# Antibody replacements against a Pseudomonas response regulatory domain

The target was a response regulatory domain-containing protein from Pseudomonas.

Target sequence, possibly one domain of the protein: MDVHDAETSQRYPPIALVAEDEVMLRELMIDVLQNEGFEVAAFGTADEALNFLEGKALLVSVVVSNVRMPGHINGIDLAHIVSKRWPFLPIVLMSGYTGLEIQLPKDVPFLRKPWTIDQLATAVKEMRR

Starting antibody Fv, numbered sequentially along each chain: VH: EVQLVESGGGLVQPGGSLRLSCAASGFELDDYFIHWVRQAPGKGLEWVGLILKLVNKIIYDPKFQDRATISADNSKNTAYLQMNSLRAEDTAVYYCARQSGLKIEYWGQGTLVTVSS VL: DIQMTQSPSSLSASVGDRVTITCRASRDIYDRLNWYQQKPGKAPKVLIYYGNQLAEGVPSRFSGSGSGTDYTLTISSLQPEDFATYYCLQSYDEPDTFGQGTKVEIK

Predicted structure:
């Protein structure tokens, strides 16, 4: 595609919303998703991610969340909330534990830890709205 | 206007039970965290627990978990706190409050529970 | 449980004074710290949330600071309506826990 479409190409980067309590992994996810063209809003708890959505859900293209995190809600709770309140917003859950699918809303993909940079990038690109 | 009104307080004997109500107006109760907080006369605030009805999430301070039940009825837009096996130290004003984002922002005026023989 | 230790327990101050109240968590709470004001016979009112965010309608003389385990509420110039009890609350990990309160009294 020729990039010469300036009159209609003024747009804002999509936001990837990240909830991951491990600092090093969160920083890696920020880097990966920025390289894929997202602006990244990243938090250590699902509670903070939910707070961001309550103000800015229309700006968010994809949510990527760990399952186990401190706070009032975990990533499974967040997936249920997103599915009910923002049904068009895709969410990807990350887990090191297999067998969690019976607790998830239907059609929520998960990314098994350990994951590669390419796996994260592919999962997010396939889910973005 | 967002509003919360507690009711159901009063005088109870030790060993008794009480169900407190938190009637909400101006918002859908099940979409928000609803907290229960109490305060004994002359003492500080004490968190009892919360409910997020949308996902049926209920969290208690462990001190209350064996004798408190938090619930909600969406058809009445009301949350409840059931307390059993009441003791004198449960004498307090009981508040319900709605969380907005990361802050517990909207509070009821409280309902007084007095546990006395 | 995360223990919240508030200091001082009480203080006496005059209108116009700068007042600081501290809250220490038993472990890191990652800015999940709110400050509440309570006047006798009234429900608490949120002043500061998420460590340093001013709640809507709260005067700018109130500010929050700190990180990690140590947080401070500051009133830059105490007003007559600020004589109250102040509480911190952590909501990083369950159960939520309040500090024991700081009573600010007129000197």

All structures and binding effects were predicted by a model, and experiments might show otherwise.

1. The first mutant carried heavy-chain p.Lys57His, in CDR-H2, where the lysine formed a salt bridge with target Asp77. It ranked far worse than the starting design, which remained the current lead. No reliable binding arrangement emerged. Histidine is shorter than lysine and mostly uncharged, so it probably could not sustain the ion pair.

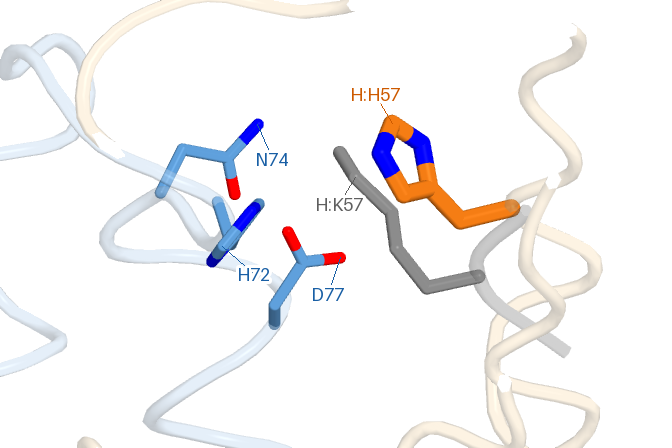
Heavy-chain p.Lys57His, with the old side chain in gray, the new one in orange and target His72, Asn74 and Asp77 in blue. The close-ups each come from a single predicted structure, whose polar contacts are dashed; the text follows the consensus of the predictions, so the two can differ.

2. Heavy-chain p.Lys57Tyr exchanged the same partner of target Asp77 for a larger aromatic residue. Predicted binding was much weaker, and the antibody's placement became uncertain. Tyrosine can donate a hydrogen bond, but that was apparently no substitute for a flexible, positively charged side chain.

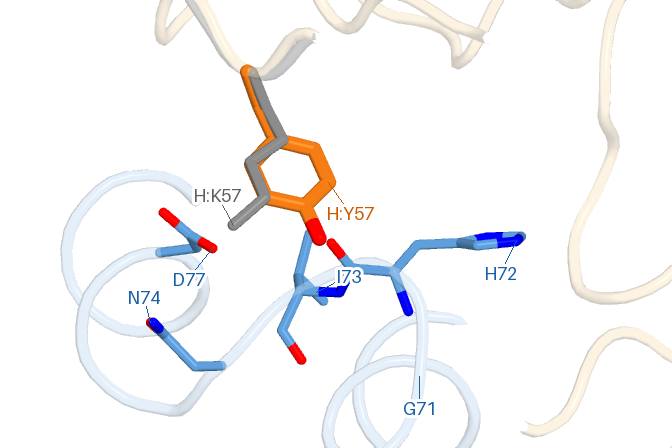
Heavy-chain p.Lys57Tyr, overlaid on the earlier design's pose, with target Gly71, His72, Ile73, Asn74 and Asp77.

3. In CDR-H3, heavy-chain p.Leu102Ile altered a leucine that lay against target Asp47, Glu48 and Asn51 and made a backbone hydrogen bond to the last of these. The mutant underperformed badly in silico and yielded no dependable complex. Since the two isomers share size and hydrophobicity, branching closer to the backbone was the likely difficulty.

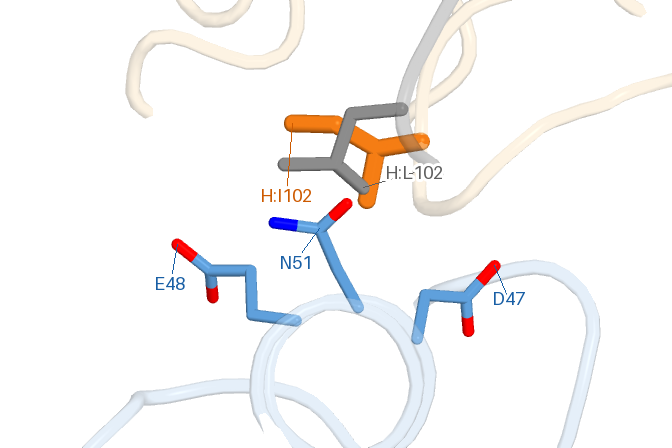
Heavy-chain p.Leu102Ile beside target Asp47, Glu48 and Asn51.

4. Heavy-chain p.Phe33Tyr added a hydroxyl to the CDR-H1 ring that rested on target His72 and Ile73. The replacement was predicted to be very harmful. Its contacts could not be assigned with confidence, but the hydroxyl may have lacked either room or a hydrogen-bonding partner against this target loop.

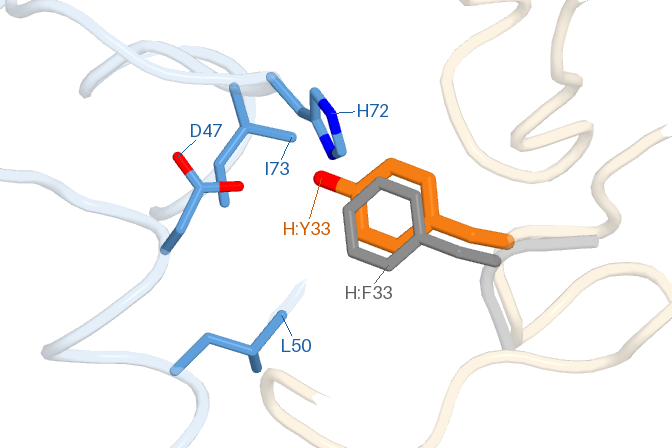
Heavy-chain p.Phe33Tyr with target Asp47, Leu50, His72 and Ile73.

5. Light-chain p.Ser91Gly removed a CDR-L3 side chain at a position that only grazed target His72. This mutant ranked better and became the current lead. Glycine made similarly marginal contact with that histidine, so the contacts did not explain the gain. A change in the conformations open to the loop was one possibility.

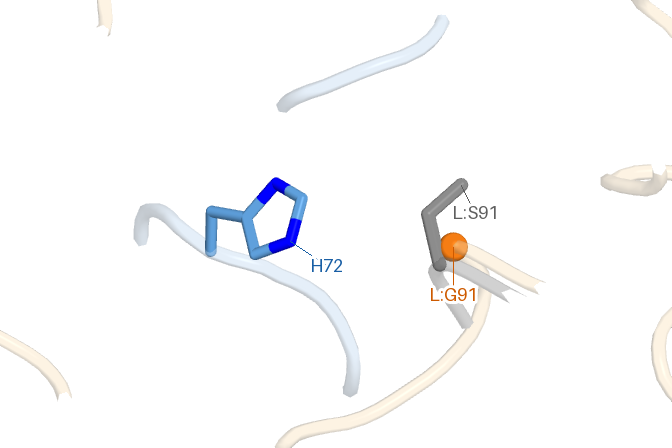
Light-chain p.Ser91Gly near target His72.

6. With light-chain Gly91 in place, heavy-chain p.Lys57His again replaced the lysine paired with target Asp77. It was expected to reduce affinity sharply relative to the current lead, and the binding mode was unresolved. The apparent need for the salt bridge had persisted despite the altered light chain.

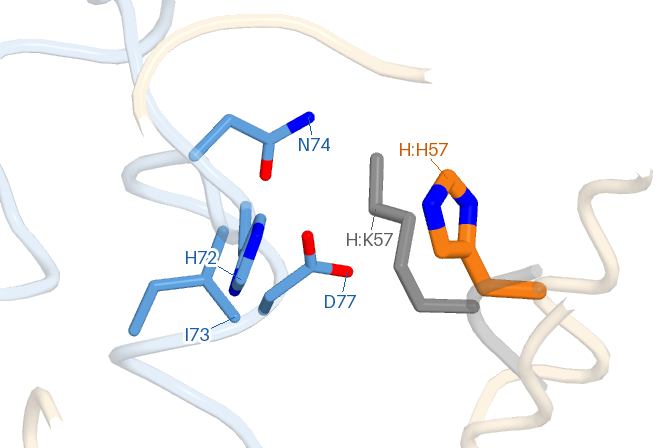
Heavy-chain p.Lys57His with target His72, Ile73, Asn74 and Asp77.

7. Light-chain p.Asp93Leu put a hydrophobic residue in place of a CDR-L3 aspartate that leaned on target Pro70. The mutant ranked far worse and could not be placed reliably on the target. Although leucine might seem a natural neighbor for proline, the aspartate's polarity or compact shape may have helped to organize the antibody loop.

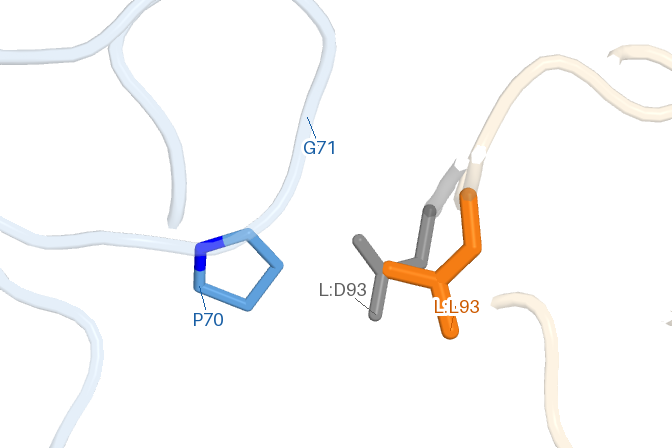
Light-chain p.Asp93Leu beside target Pro70 and Gly71.

8. Heavy-chain p.Val55Ile enlarged a CDR-H2 residue that contacted target Asp77 and Ile81. It was predicted to be harmless but of no clear benefit, and was not kept. Isoleucine retained both contacts and reached target His80. Elsewhere, heavy-chain Leu52 and Lys57 gained packing against target Ile81 and Asp77, respectively, and light-chain Arg32 formed a salt bridge with target Glu48, while light-chain Tyr92 lost target Thr45. This helical surface seemed to accept the extra carbon without rewarding it.

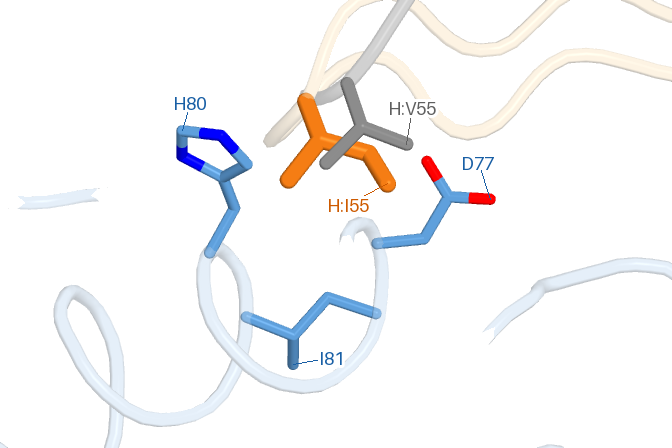
Heavy-chain p.Val55Ile with target Asp77, His80 and Ile81.

9. In CDR-H1, heavy-chain p.His35Leu changed a residue in glancing contact with target His72. Predicted binding was about the same, and the current lead stood. Leucine had no consistent target contact. Heavy-chain Glu28 and Asp30 gained salt bridges to target Lys84, and heavy-chain Asp31 met target Arg85. However, light-chain Tyr92 lost its contacts with target Thr45 and Pro70 and its backbone hydrogen bond to Gly71. The gains and losses may have canceled.

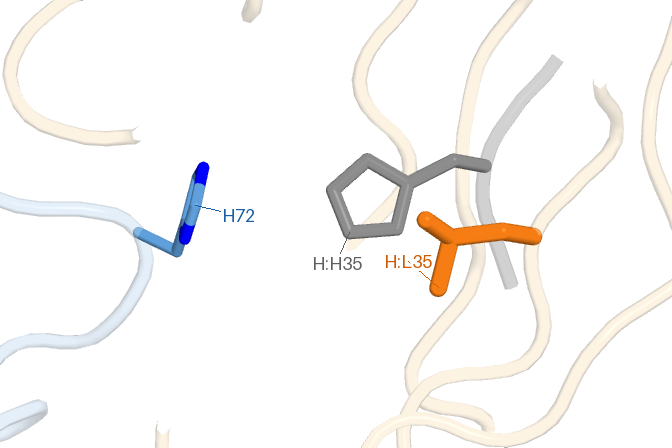
Heavy-chain p.His35Leu shown with target His72.

10. Heavy-chain p.Ile59His replaced a CDR-H2 isoleucine that sat against target His72. The mutant underperformed the current lead in silico. The new histidine only brushed the target ring, although light-chain Glu94 now packed against it. That added contact probably failed to make up for the lost nonpolar surface of the isoleucine.

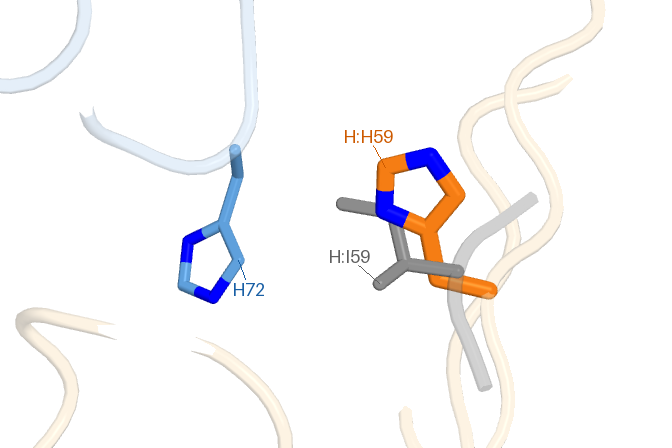
Heavy-chain p.Ile59His near target His72.

11. Heavy-chain p.Gln99Tyr introduced an aromatic ring into CDR-H3, where glutamine made slight contact with target His72. Predicted binding was far weaker, with no well-defined complex. The rigid ring may have crowded the space around the target histidine or disturbed the antibody loop.

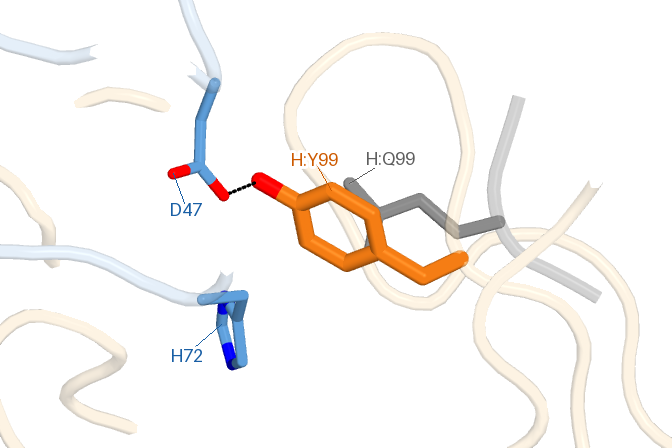
Heavy-chain p.Gln99Tyr with target Asp47 and His72.

12. Heavy-chain p.Gly101Val gave a branched side chain to a CDR-H3 position that just reached target Asn51. This replacement was predicted to be strongly harmful and left the bound geometry in doubt. Glycine permits close approaches and backbone angles that valine disfavors, and the loop may have relied on either.

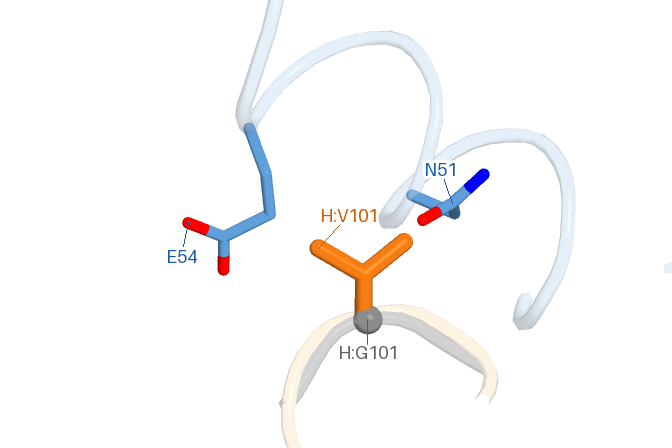
Heavy-chain p.Gly101Val, superimposed on the earlier design's pose, with target Asn51 and Glu54.

13. Heavy-chain p.Leu102Lys placed a positive charge where leucine lay across target Asp47, Glu48 and Asn51. The mutant ranked far worse, and no trustworthy arrangement was found. Despite the two acidic neighbors, this site appeared to depend more on leucine's fit against the helix than on opposite charges.

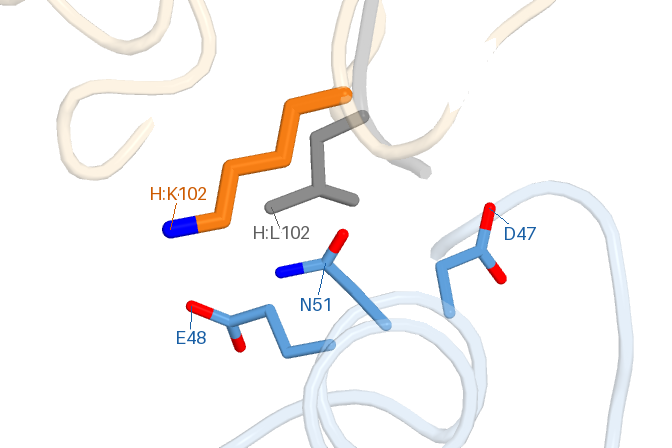
Heavy-chain p.Leu102Lys beside target Asp47, Glu48 and Asn51.

14. Heavy-chain p.Phe33Tyr, now combined with light-chain Gly91, again modified the ring touching target His72 and Ile73. It was expected to reduce affinity greatly, and the interface could not be modeled with confidence. The agreement with mutant 4 suggested that the hydroxyl itself was poorly tolerated.

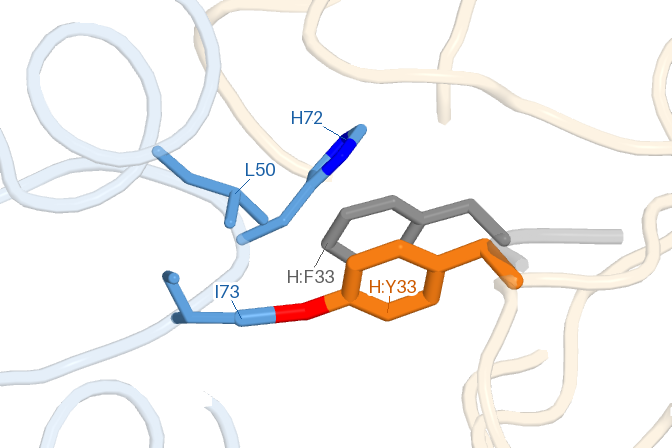
Heavy-chain p.Phe33Tyr with target Leu50, His72 and Ile73.

15. Heavy-chain p.Leu102Ala trimmed the side chain contacting target Asp47, Glu48 and Asn51 to a methyl group. The mutant underperformed by a wide margin in silico and had no convincing bound position. Alanine presumably offered too little surface. Together with the isoleucine and lysine results, this pointed to a need for leucine's particular reach and shape.

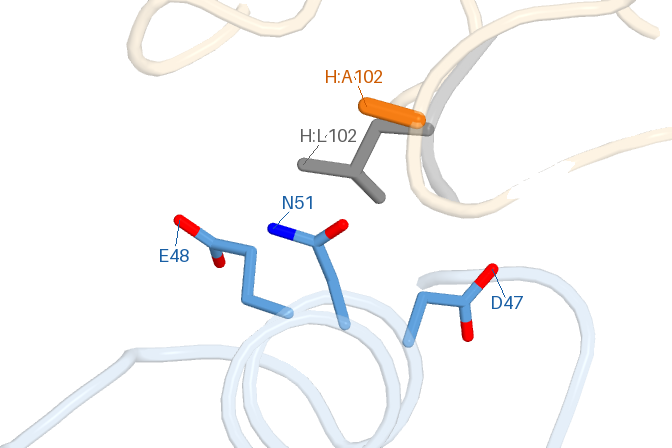
Heavy-chain p.Leu102Ala, overlaid on the earlier design's pose, with target Asp47, Glu48 and Asn51.

16. Light-chain p.Glu94Pro replaced a CDR-L3 glutamate that lightly touched target Gly71. Predicted binding was stronger, and this mutant became the current lead. Proline settled against that glycine, and neighboring light-chain Asp93 gained a hydrogen bond to the glycine's backbone. Heavy-chain Val55 also traded contact with target Asp77 for His80. Proline restricts the backbone and may have held CDR-L3 in a shape complementary to the target loop.

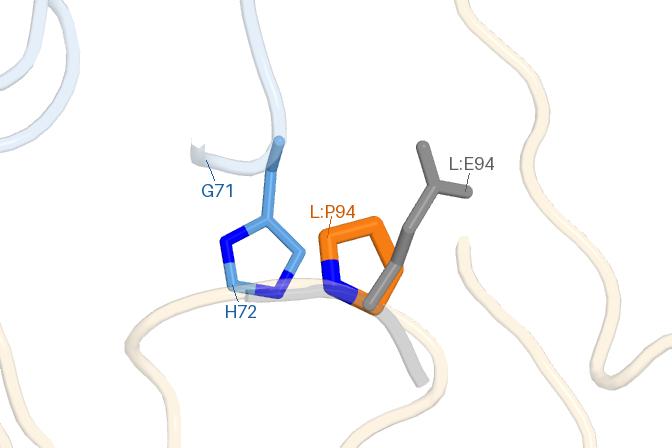
Light-chain p.Glu94Pro beside target Gly71 and His72.

17. Light-chain p.Gly91Glu introduced an acidic side chain where glycine made faint contact with target Asp47 and His72. The mutant ranked about level with the current lead and was not adopted. Glutamate only skimmed target His72, while light-chain Arg32 gained contact with target Glu48. Tolerance of this larger residue argued against simple relief of crowding as the reason for glycine's earlier advantage over serine.

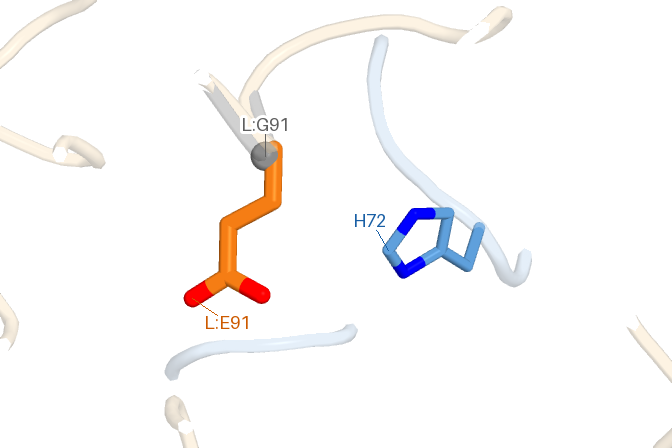
Light-chain p.Gly91Glu near target His72.

The best design overall was mutant 16, which combined light-chain p.Ser91Gly and p.Glu94Pro with an unchanged heavy chain. It ranked far better than the starting design, and its interface was predicted with confidence.

Final sequence: VH: EVQLVESGGGLVQPGGSLRLSCAASGFELDDYFIHWVRQAPGKGLEWVGLILKLVNKIIYDPKFQDRATISADNSKNTAYLQMNSLRAEDTAVYYCARQSGLKIEYWGQGTLVTVSS VL: DIQMTQSPSSLSASVGDRVTITCRASRDIYDRLNWYQQKPGKAPKVLIYYGNQLAEGVPSRFSGSGSGTDYTLTISSLQPEDFATYYCLQGYDPPDTFGQGTKVEIK

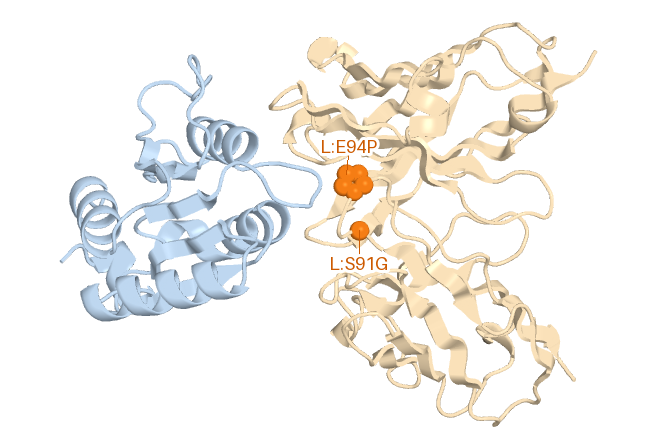
The whole final complex, with the target in pale blue, the antibody in pale orange and the side chains that differ from the start as orange spheres.

The predictions favored a binder that surrounded the target loop from Pro70 to Ile73 and engaged the helices beside it. Target His72 was met by aromatic heavy-chain Phe33, aliphatic heavy-chain Leu50 and Ile59, and a hydrogen bond from light-chain Asp96. Light-chain Tyr92, Asp93 and Pro94 held target Pro70 and Gly71 through packing and hydrogen bonds to the target backbone. Nearby, glycine or glutamate suited light-chain position 91.

On one helix, the predictions favored positively charged heavy-chain Lys57 opposite target Asp77, with aliphatic heavy-chain residues 54 and 55 over target Ile81. On the other, they favored heavy-chain Leu102 against target Glu48 and Asn51, accompanied by a salt bridge from light-chain Arg32 to target Asp47 and a hydrogen bond from light-chain Tyr50 to target Glu48.

In the heavy chain, they disfavored losing the charge at 57, adding polarity at 33 or 59, adding bulk at 99 or 101, and reshaping Leu102 even conservatively. In the light chain, they disfavored leucine at 93, although the same loop supplied both predicted gains.